# Shaping an antibody against a glutaredoxin-like domain

An aspartate flanked by leucines marks this site on the target, a glutaredoxin-like domain from Thermoleophilaceae. The binder is an antibody Fv.

Target sequence: MTGEELVFVGKAGCHLCLERAEWVRAAARSRGLRLVELDASLDPALERLYGRRVPVLLHRERVLAELDFGPDELASALDRLIA

Starting heavy-chain and light-chain sequences: VH: QVQLPESGPRLVKPSETLSLTCSVSGERINSILSLWTWIRQHPGKGLEWIGNILFEGYTDYSPSLKTRLTISIDTSKNQFYLRLNSATAADTAVYYCARLDRRSFPDIATYIHISVWGQGTTVTVSS VL: DIVMTQSPLSLPVTPGEPASISCRSSQSLLRSNGYNSLDWYLQKPGQSPQLLIYLASYRDSGVPDRFSGSGSGTYFTLKISRVEAEDVGVYYCMQNFRSPYTFGQGTKVEIK

Structure prediction before any mutation:
Amino acid sequence: MTGEELVFVGKAGCHLCLERAEWVRAAARSRGLRLVELDASLDPALERLYGRRVPVLLHRERVLAELDFGPDELASALDRLIA
Amino acid sequence: QVQLPESGPRLVKPSETLSLTCSVSGERINSILSLWTWIRQHPGKGLEWIGNILFEGYTDYSPSLKTRLTISIDTSKNQFYLRLNSATAADTAVYYCARLDRRSFPDIATYIHISVWGQGTTVTVSS
Amino acid sequence: DIVMTQSPLSLPVTPGEPASISCRSSQSLLRSNGYNSLDWYLQKPGQSPQLLIYLASYRDSGVPDRFSGSGSGTYFTLKISRVEAEDVGVYYCMQNFRSPYTFGQGTKVEIK
């Protein structure tokens, strides 16, 4: 269970985050992947680690996609994960 | 099943350093979803949050203990540690290690709660 | 720091009867998303604490439905609709709205 899900980190006021969160939700759902969404704006540890790097998508603490990634980049990263 | 046994000396002399180890079993300590936590319970009294650490080393300490407190982590040993300098009788307590989990509840970005507690170890500060 | 105040501190109960514990916070625990960052824990005799209720009103997995939580902002209540002998112990509310995380003083529930 723990360590098997995707983790998406965003924060309030991040214009790249809202649209990418929607893409990640849809892409994860369509592939049957579990997703946990975190908000760095209310979490000092996440703000320190990722606050200047949001949005970021992680699996097992490795970055799959970050910042201004596009839909094709996301789809490729997730397809490689489940291949 | 996750277990969090505490270990360390049960008797500490005043002015010495109180040192405890939490050995995490059943999962890897290096998870962004978990804050590794120390909590204590004074005799006949309630619970007090001491502080927590993220696996990358970020710490958050209770202001009342901050000047004497160090929490550290060793991900290779799957352990985290409590060090409380200049111990006094007021530090006599049952000490718990615990896991605070970040959860994404539907419509909630992030919140935390204590999901796993160790069994506790009594530390007495006395001459 | 957010101060958490519980009442009563001691609550003798008769099995089969209801029990109610209140918890007040010195600041609102209501987040902008509408959820209250308030948990309830039970420490049974000789055991470590265990989670009962999170976000003020949601029961943790395996918690009997005789336990219910309610409240918002600065005032919260834990109710046991029909107390059973296994429900004895010390009940704590805890705020996880802002560090340092703080507990109420505890309410000792005991038979008679």

All structures and binding changes here come from a computational model judging predicted interfaces, not from measurement.

Each step mutates the reference, the best design so far. Numbering is sequential along each chain. Every mutation is in the heavy chain, and three-letter residue names not marked heavy-chain belong to the target.

## Step 1: L33K

Heavy-chain Leu33, in CDR-H1, rests against Val7 and Leu38. Is L33K predicted to improve on the reference?

Result: No, a large step backward. The variant cannot be placed reliably, probably because this nonpolar patch resists a buried charge.

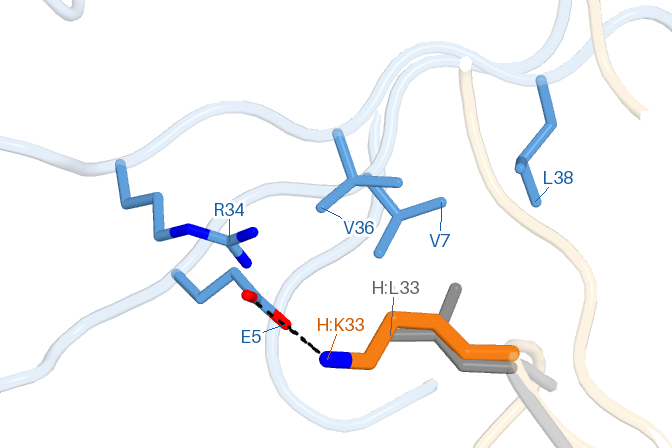
L33K, with the old side chain gray, the new one orange and target residues, including Val7 and Leu38, blue. In every panel, a dashed line is a polar contact in that particular model; some don't hold up in repeat predictions, and the text doesn't count them.

## Step 2: N30K, R102W, S104W

Heavy-chain Asn30 grazes Glu61. In CDR-H3, heavy-chain Arg102 lies against Leu38 and Leu46 and salt-bridges Asp43, while heavy-chain Ser104 hydrogen-bonds to Glu37's backbone. Is this variant going to bind worse?

Result: No, about equally in the model, so the reference stays. Heavy-chain Trp102 loses the salt bridge but adds Leu42, heavy-chain Trp104 loses the backbone bond, and heavy-chain Lys30 leans on Glu61. Gains and losses may cancel.

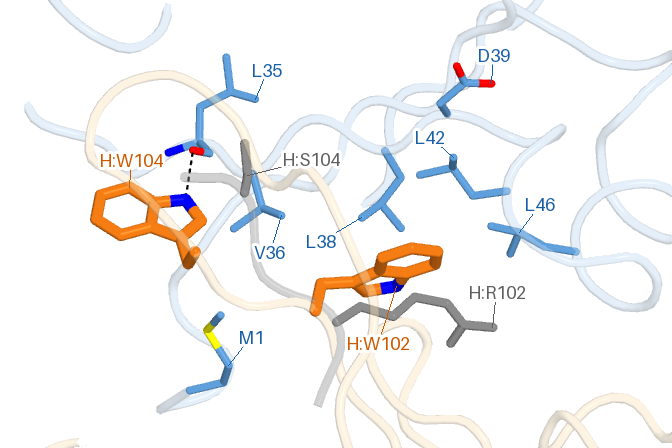
R102W and S104W near Val36, Leu38, Leu42 and Leu46.

## Step 3: T110N

Heavy-chain Thr110, in CDR-H3, hydrogen-bonds to Asp39's backbone. With T110N, is predicted binding increased, decreased or unchanged?

Result: Increased, and T110N is carried forward. Asparagine keeps the bond and also settles against Leu38, Asp39 and Leu42, although heavy-chain Leu33 leaves Leu38. The longer polar side chain probably fills this space better.

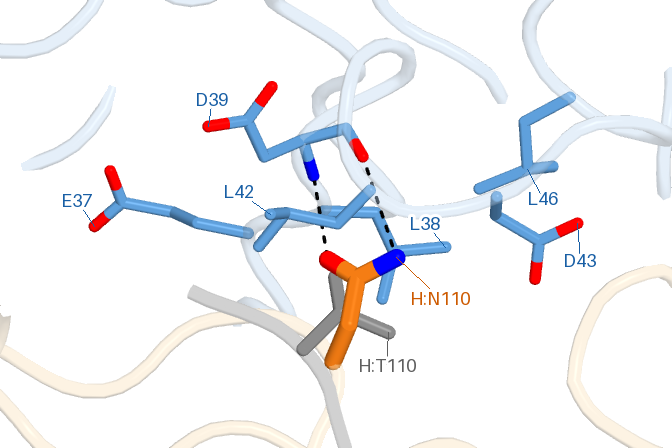
T110N beside Leu38, Asp39 and Leu42.

## Step 4: R102Y, I108F

Heavy-chain Arg102 spans Leu38, Leu46 and Asp43, while heavy-chain Ile108 has no lasting contact. What would you expect from aromatic rings at both positions?

Result: Expect stronger binding, probably; both mutations join the reference. The tyrosine covers all three residues and hydrogen-bonds to Asp43, while the phenylalanine finds no steady partner. CDR-H1 readjusts, with heavy-chain Asn30 engaging Arg60 and Glu61's backbone. A hydroxyl-bearing ring plausibly suits an acid among leucines, but neither mutation is tested alone.

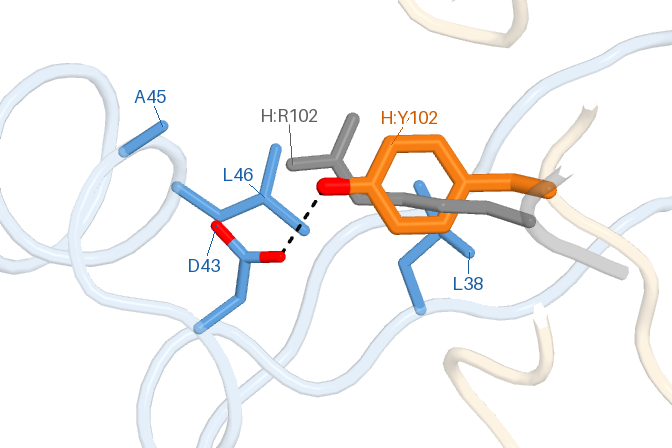
R102Y among Leu38, Asp43 and Leu46.

## Step 5: E56D

Heavy-chain Glu56, in CDR-H2, now hydrogen-bonds to Tyr50. Is predicted binding diminished by E56D?

Result: Yes, diminished, and the mutation is dropped. Aspartate only brushes Leu49. It keeps the charge but seems too short to reach Tyr50.

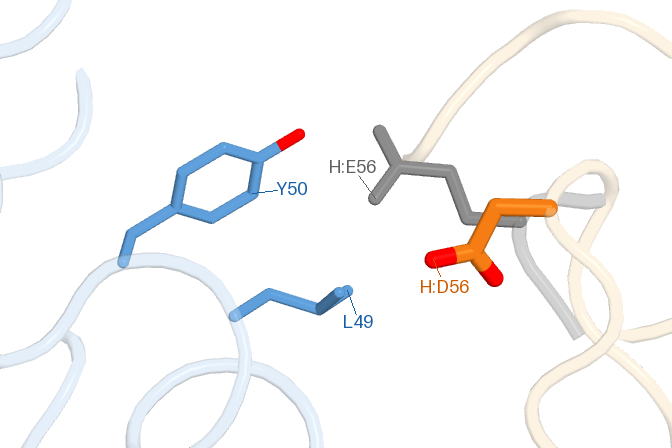
E56D near Leu49 and Tyr50.

## Step 6: R28K, Y102K

Heavy-chain Arg28 skims Glu61, and heavy-chain Tyr102 covers Leu38, Asp43 and Leu46. Are lysines here predicted to be an improvement?

Result: No, a large step backward. Heavy-chain Lys28 has no steady contact, and heavy-chain Lys102 salt-bridges Asp43 but abandons both leucines. Charge pairing apparently cannot replace nonpolar contact, though either mutation could contribute.

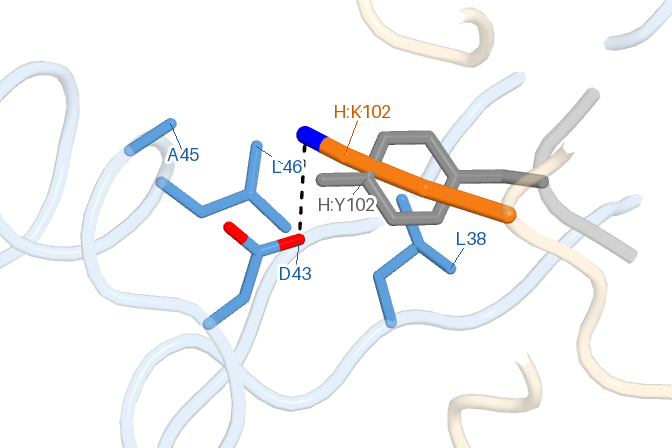
Y102K with Leu38, Asp43 and Leu46.

## Step 7: L54F

Heavy-chain Leu54, in CDR-H2, lightly touches the helix residues Ala45 and Leu49. Is the L54F variant going to bind worse?

Result: Yes, worse, by prediction. The ring presses on Ala45 and Leu46, but CDR-H1 loses contacts with Glu5, Arg60 and Glu61. The extra bulk may unsettle the neighbouring loop.

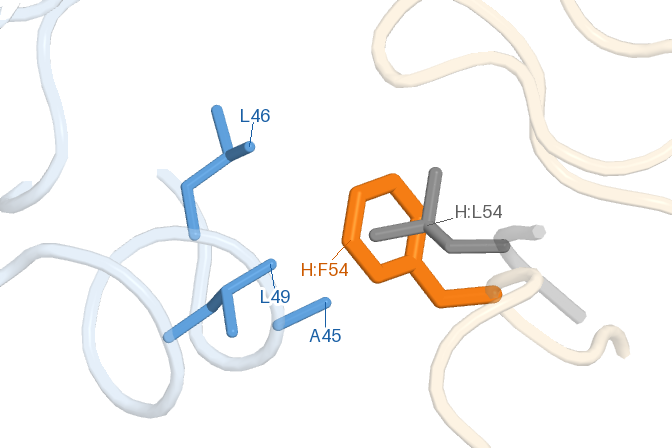
L54F beside Ala45, Leu46 and Leu49.

## Step 8: H113G

Heavy-chain His113, in CDR-H3, makes no persistent target contact. Does H113G leave modelled binding increased, decreased or unchanged?

Result: Decreased, sharply. Glycine makes none either, and heavy-chain Asn30 loses Arg60 and its backbone bond to Glu61. Direct contacts do not explain the drop; perhaps glycine loosens the loop.

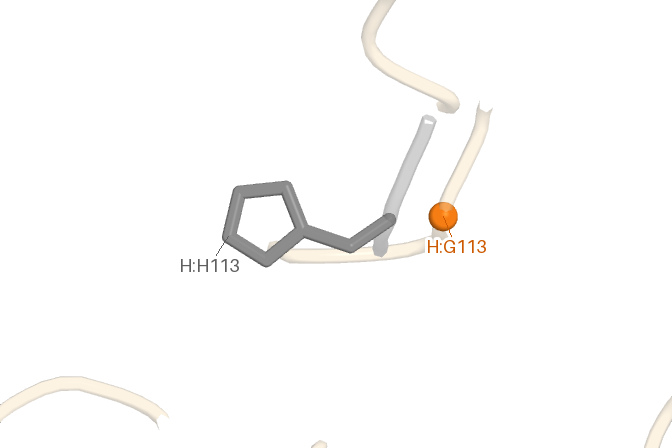
H113G, with no target residue near enough to draw.

## Step 9: Y58Q, N110L

Heavy-chain Tyr58, in CDR-H2, lies on Ala45 and Arg48, while heavy-chain Asn110 bonds to Asp39's backbone. What would you expect from Y58Q with N110L?

Result: Expect much weaker binding, likely. The glutamine meets Ala45 and Leu49, while the leucine keeps Leu38 and Leu42 but loses Asp39. The binder shifts, and heavy-chain Glu56 releases Tyr50. The missing hydrogen bonds may be responsible.

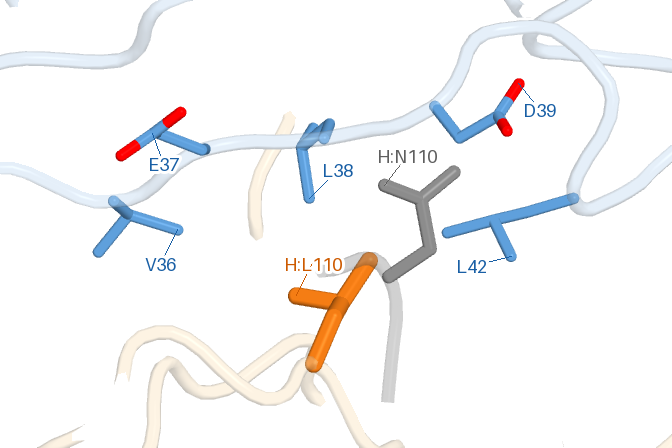
N110L near Leu38, Asp39 and Leu42, with the old binder overlaid on the new pose.

## Step 10: E56M

Heavy-chain Glu56 still bonds to Tyr50 in the reference. Is computed binding diminished by E56M?

Result: Yes, diminished. Methionine rests on Leu49 without that bond, and heavy-chain Tyr58 leaves Ala45. Together with E56D, this suggests that both reach and an acidic tip matter.

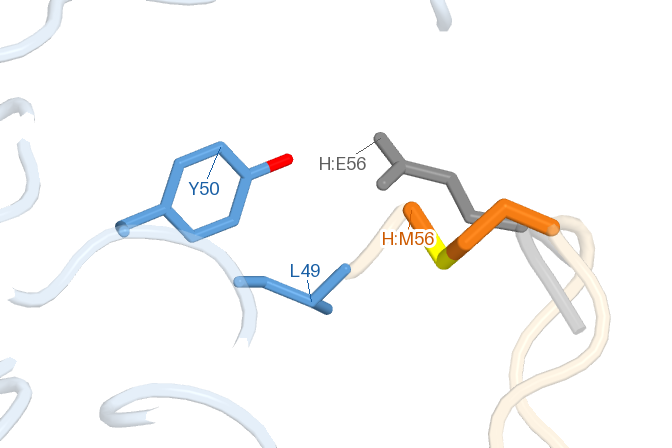
E56M near Leu49 and Tyr50.

## Step 11: N30K, I32F, L33Y

In CDR-H1, heavy-chain Asn30 engages Arg60 and Glu61, heavy-chain Ile32 touches Val7 and Tyr50, and heavy-chain Leu33 meets Glu5, Val7 and Val36. Are these larger side chains predicted to improve on the reference?

Result: No, a large step backward. The lysine salt-bridges Glu61 and the phenylalanine reaches Leu58, but the tyrosine makes only glancing contact. The binder moves, breaking CDR-H3's hydrogen bonds to Asp39 and Asp43, possibly because CDR-H1 is overcrowded.

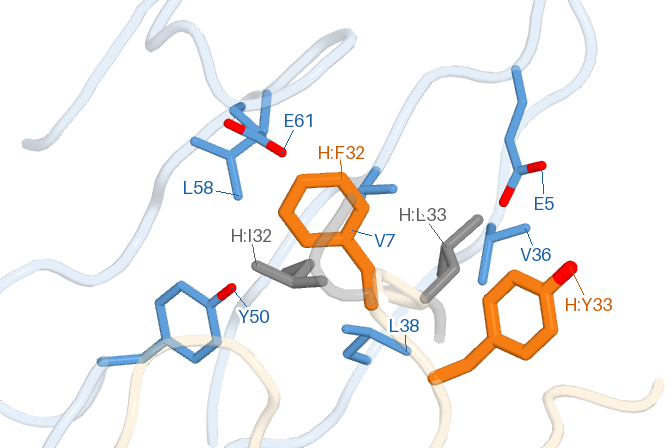
I32F and L33Y near Glu5, Val7, Leu58 and Glu61.

## Step 12: S31D, I32M, S104G

Heavy-chain Ser31 grazes Arg60, heavy-chain Ile32 sits on Val7 and Tyr50, and heavy-chain Ser104 bonds to Glu37's backbone. Is this variant going to bind worse?

Result: Yes, far worse in the model. The aspartate brushes Thr2 and the methionine adds Leu58, but the glycine loses the Glu37 bond, and heavy-chain Asn30 its backbone bond to Glu61. Weaker anchoring of both loops is a possible cause.

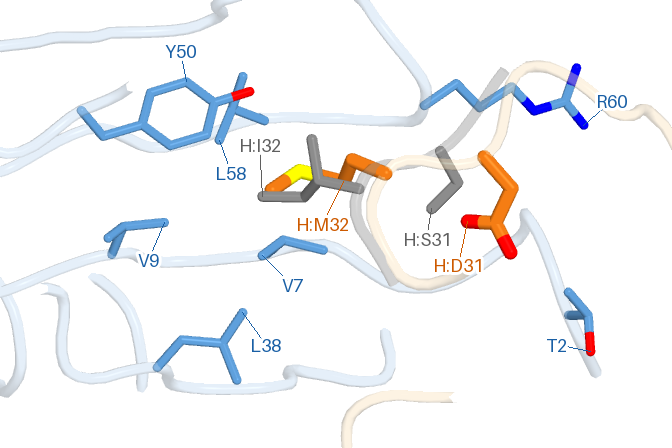
I32M and S31D near Thr2, Val7, Tyr50 and Arg60.

## Step 13: L54F, D101R, D107R

Heavy-chain Leu54 skims Ala45 and Leu49, while heavy-chain Asp101 and heavy-chain Asp107, in CDR-H3, lack steady partners. With all three mutations, is predicted binding increased, decreased or unchanged?

Result: Increased, greatly, making this the reference. Heavy-chain Arg101 salt-bridges Glu5, and heavy-chain Arg107 pairs with Glu37 despite nearby Arg25 and Arg29. Heavy-chain Phe54 contacts Ala45 and Leu49, and heavy-chain Phe108 now meets Phe8. Since L54F alone fared worse, the charge reversals facing the target's glutamates probably drive the gain, though their shares are unknown.

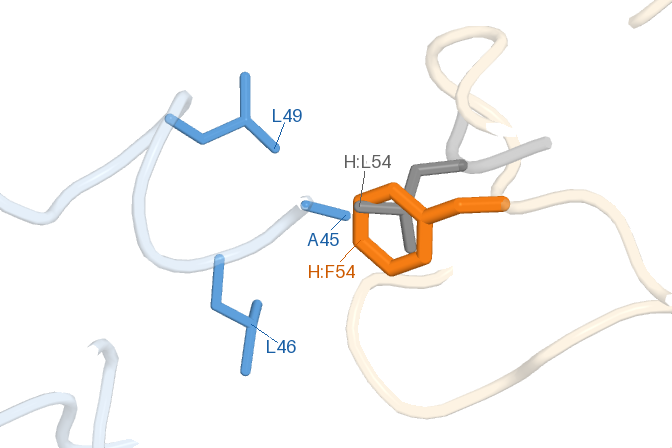
L54F with Ala45, Leu46 and Leu49.

## Step 14: Y102E, F108I

Heavy-chain Tyr102 covers Leu38, Asp43 and Leu46. Heavy-chain Phe108 lies against Phe8, Ala21 and the strand from Glu37 to Asp39, bonding backbone to backbone with Glu37. What would you expect from replacing both rings?

Result: Expect far weaker binding. No dependable pose emerges. Glutamate probably repels Asp43, and isoleucine may cover too little surface.

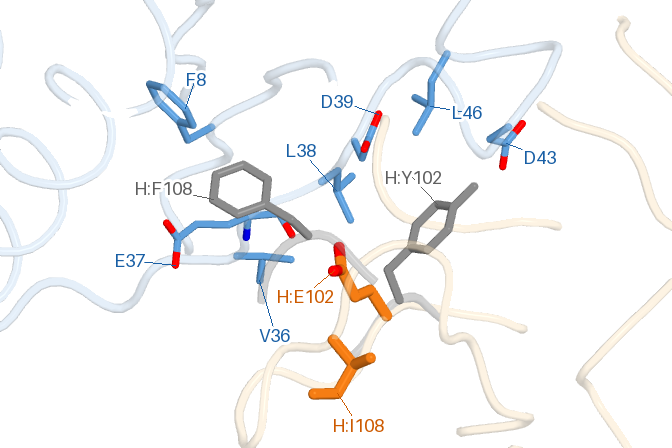
F108I and Y102E, overlaid on the earlier design's pose, near Phe8, Leu38 and Asp43.

## Step 15: E56K, A109G

Heavy-chain Glu56 now salt-bridges Arg48 and touches Leu49, while heavy-chain Ala109 grazes Glu37 and Leu42. Is predicted binding diminished in this variant?

Result: Yes, greatly diminished. The lysine keeps Leu49 but loses the bridge, and heavy-chain Arg107 loses its bridge to Glu37, although the glycine's contacts are unchanged. Repulsion from Arg48 and a looser CDR-H3 could both contribute.

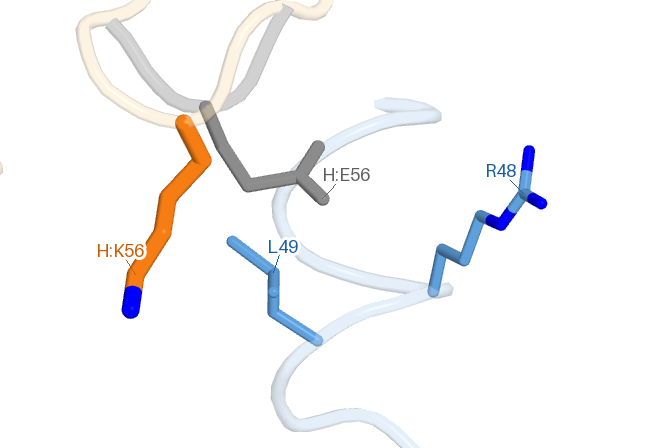
E56K beside Arg48 and Leu49.

## What this target wants

The best design comes from step 13 and is predicted to bind far better than the start. It carries heavy-chain L54F, D101R, R102Y, D107R, I108F and T110N, with no light-chain changes.

Final sequences: VH: QVQLPESGPRLVKPSETLSLTCSVSGERINSILSLWTWIRQHPGKGLEWIGNIFFEGYTDYSPSLKTRLTISIDTSKNQFYLRLNSATAADTAVYYCARLRYRSFPRFANYIHISVWGQGTTVTVSS VL: DIVMTQSPLSLPVTPGEPASISCRSSQSLLRSNGYNSLDWYLQKPGQSPQLLIYLASYRDSGVPDRFSGSGSGTYFTLKISRVEAEDVGVYYCMQNFRSPYTFGQGTKVEIK

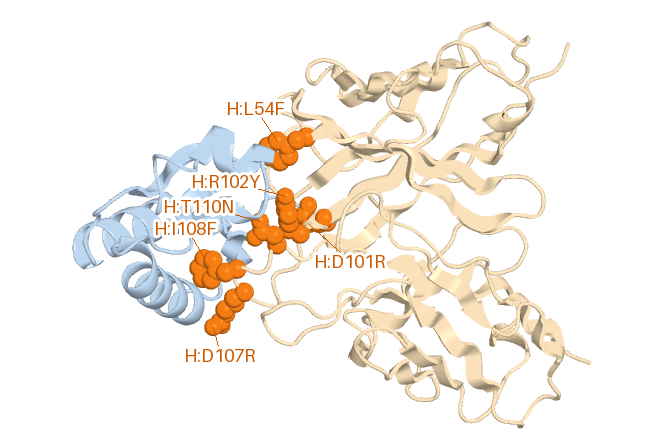
The final complex, with the target pale blue, the binder pale orange and the changed side chains as orange spheres.

The predictions favor a heavy-chain interface centred on CDR-H3. Tyrosine at 102 covers leucines while bonding to Asp43, asparagine at 110 holds Asp39's backbone, and phenylalanine at 108 reaches Phe8. Arginines at 101 and 107, tested only together, complement Glu5 and Glu37.

Around that core, they favor aliphatic side chains at heavy-chain positions 32 and 33 over Val7, and glutamate at 56, long enough to reach Arg48 or Tyr50. They disfavor lysine at 33, glycine at 113, and combinations that enlarge CDR-H1, give up backbone hydrogen bonds or trade the leucine contacts at 102 for charge alone.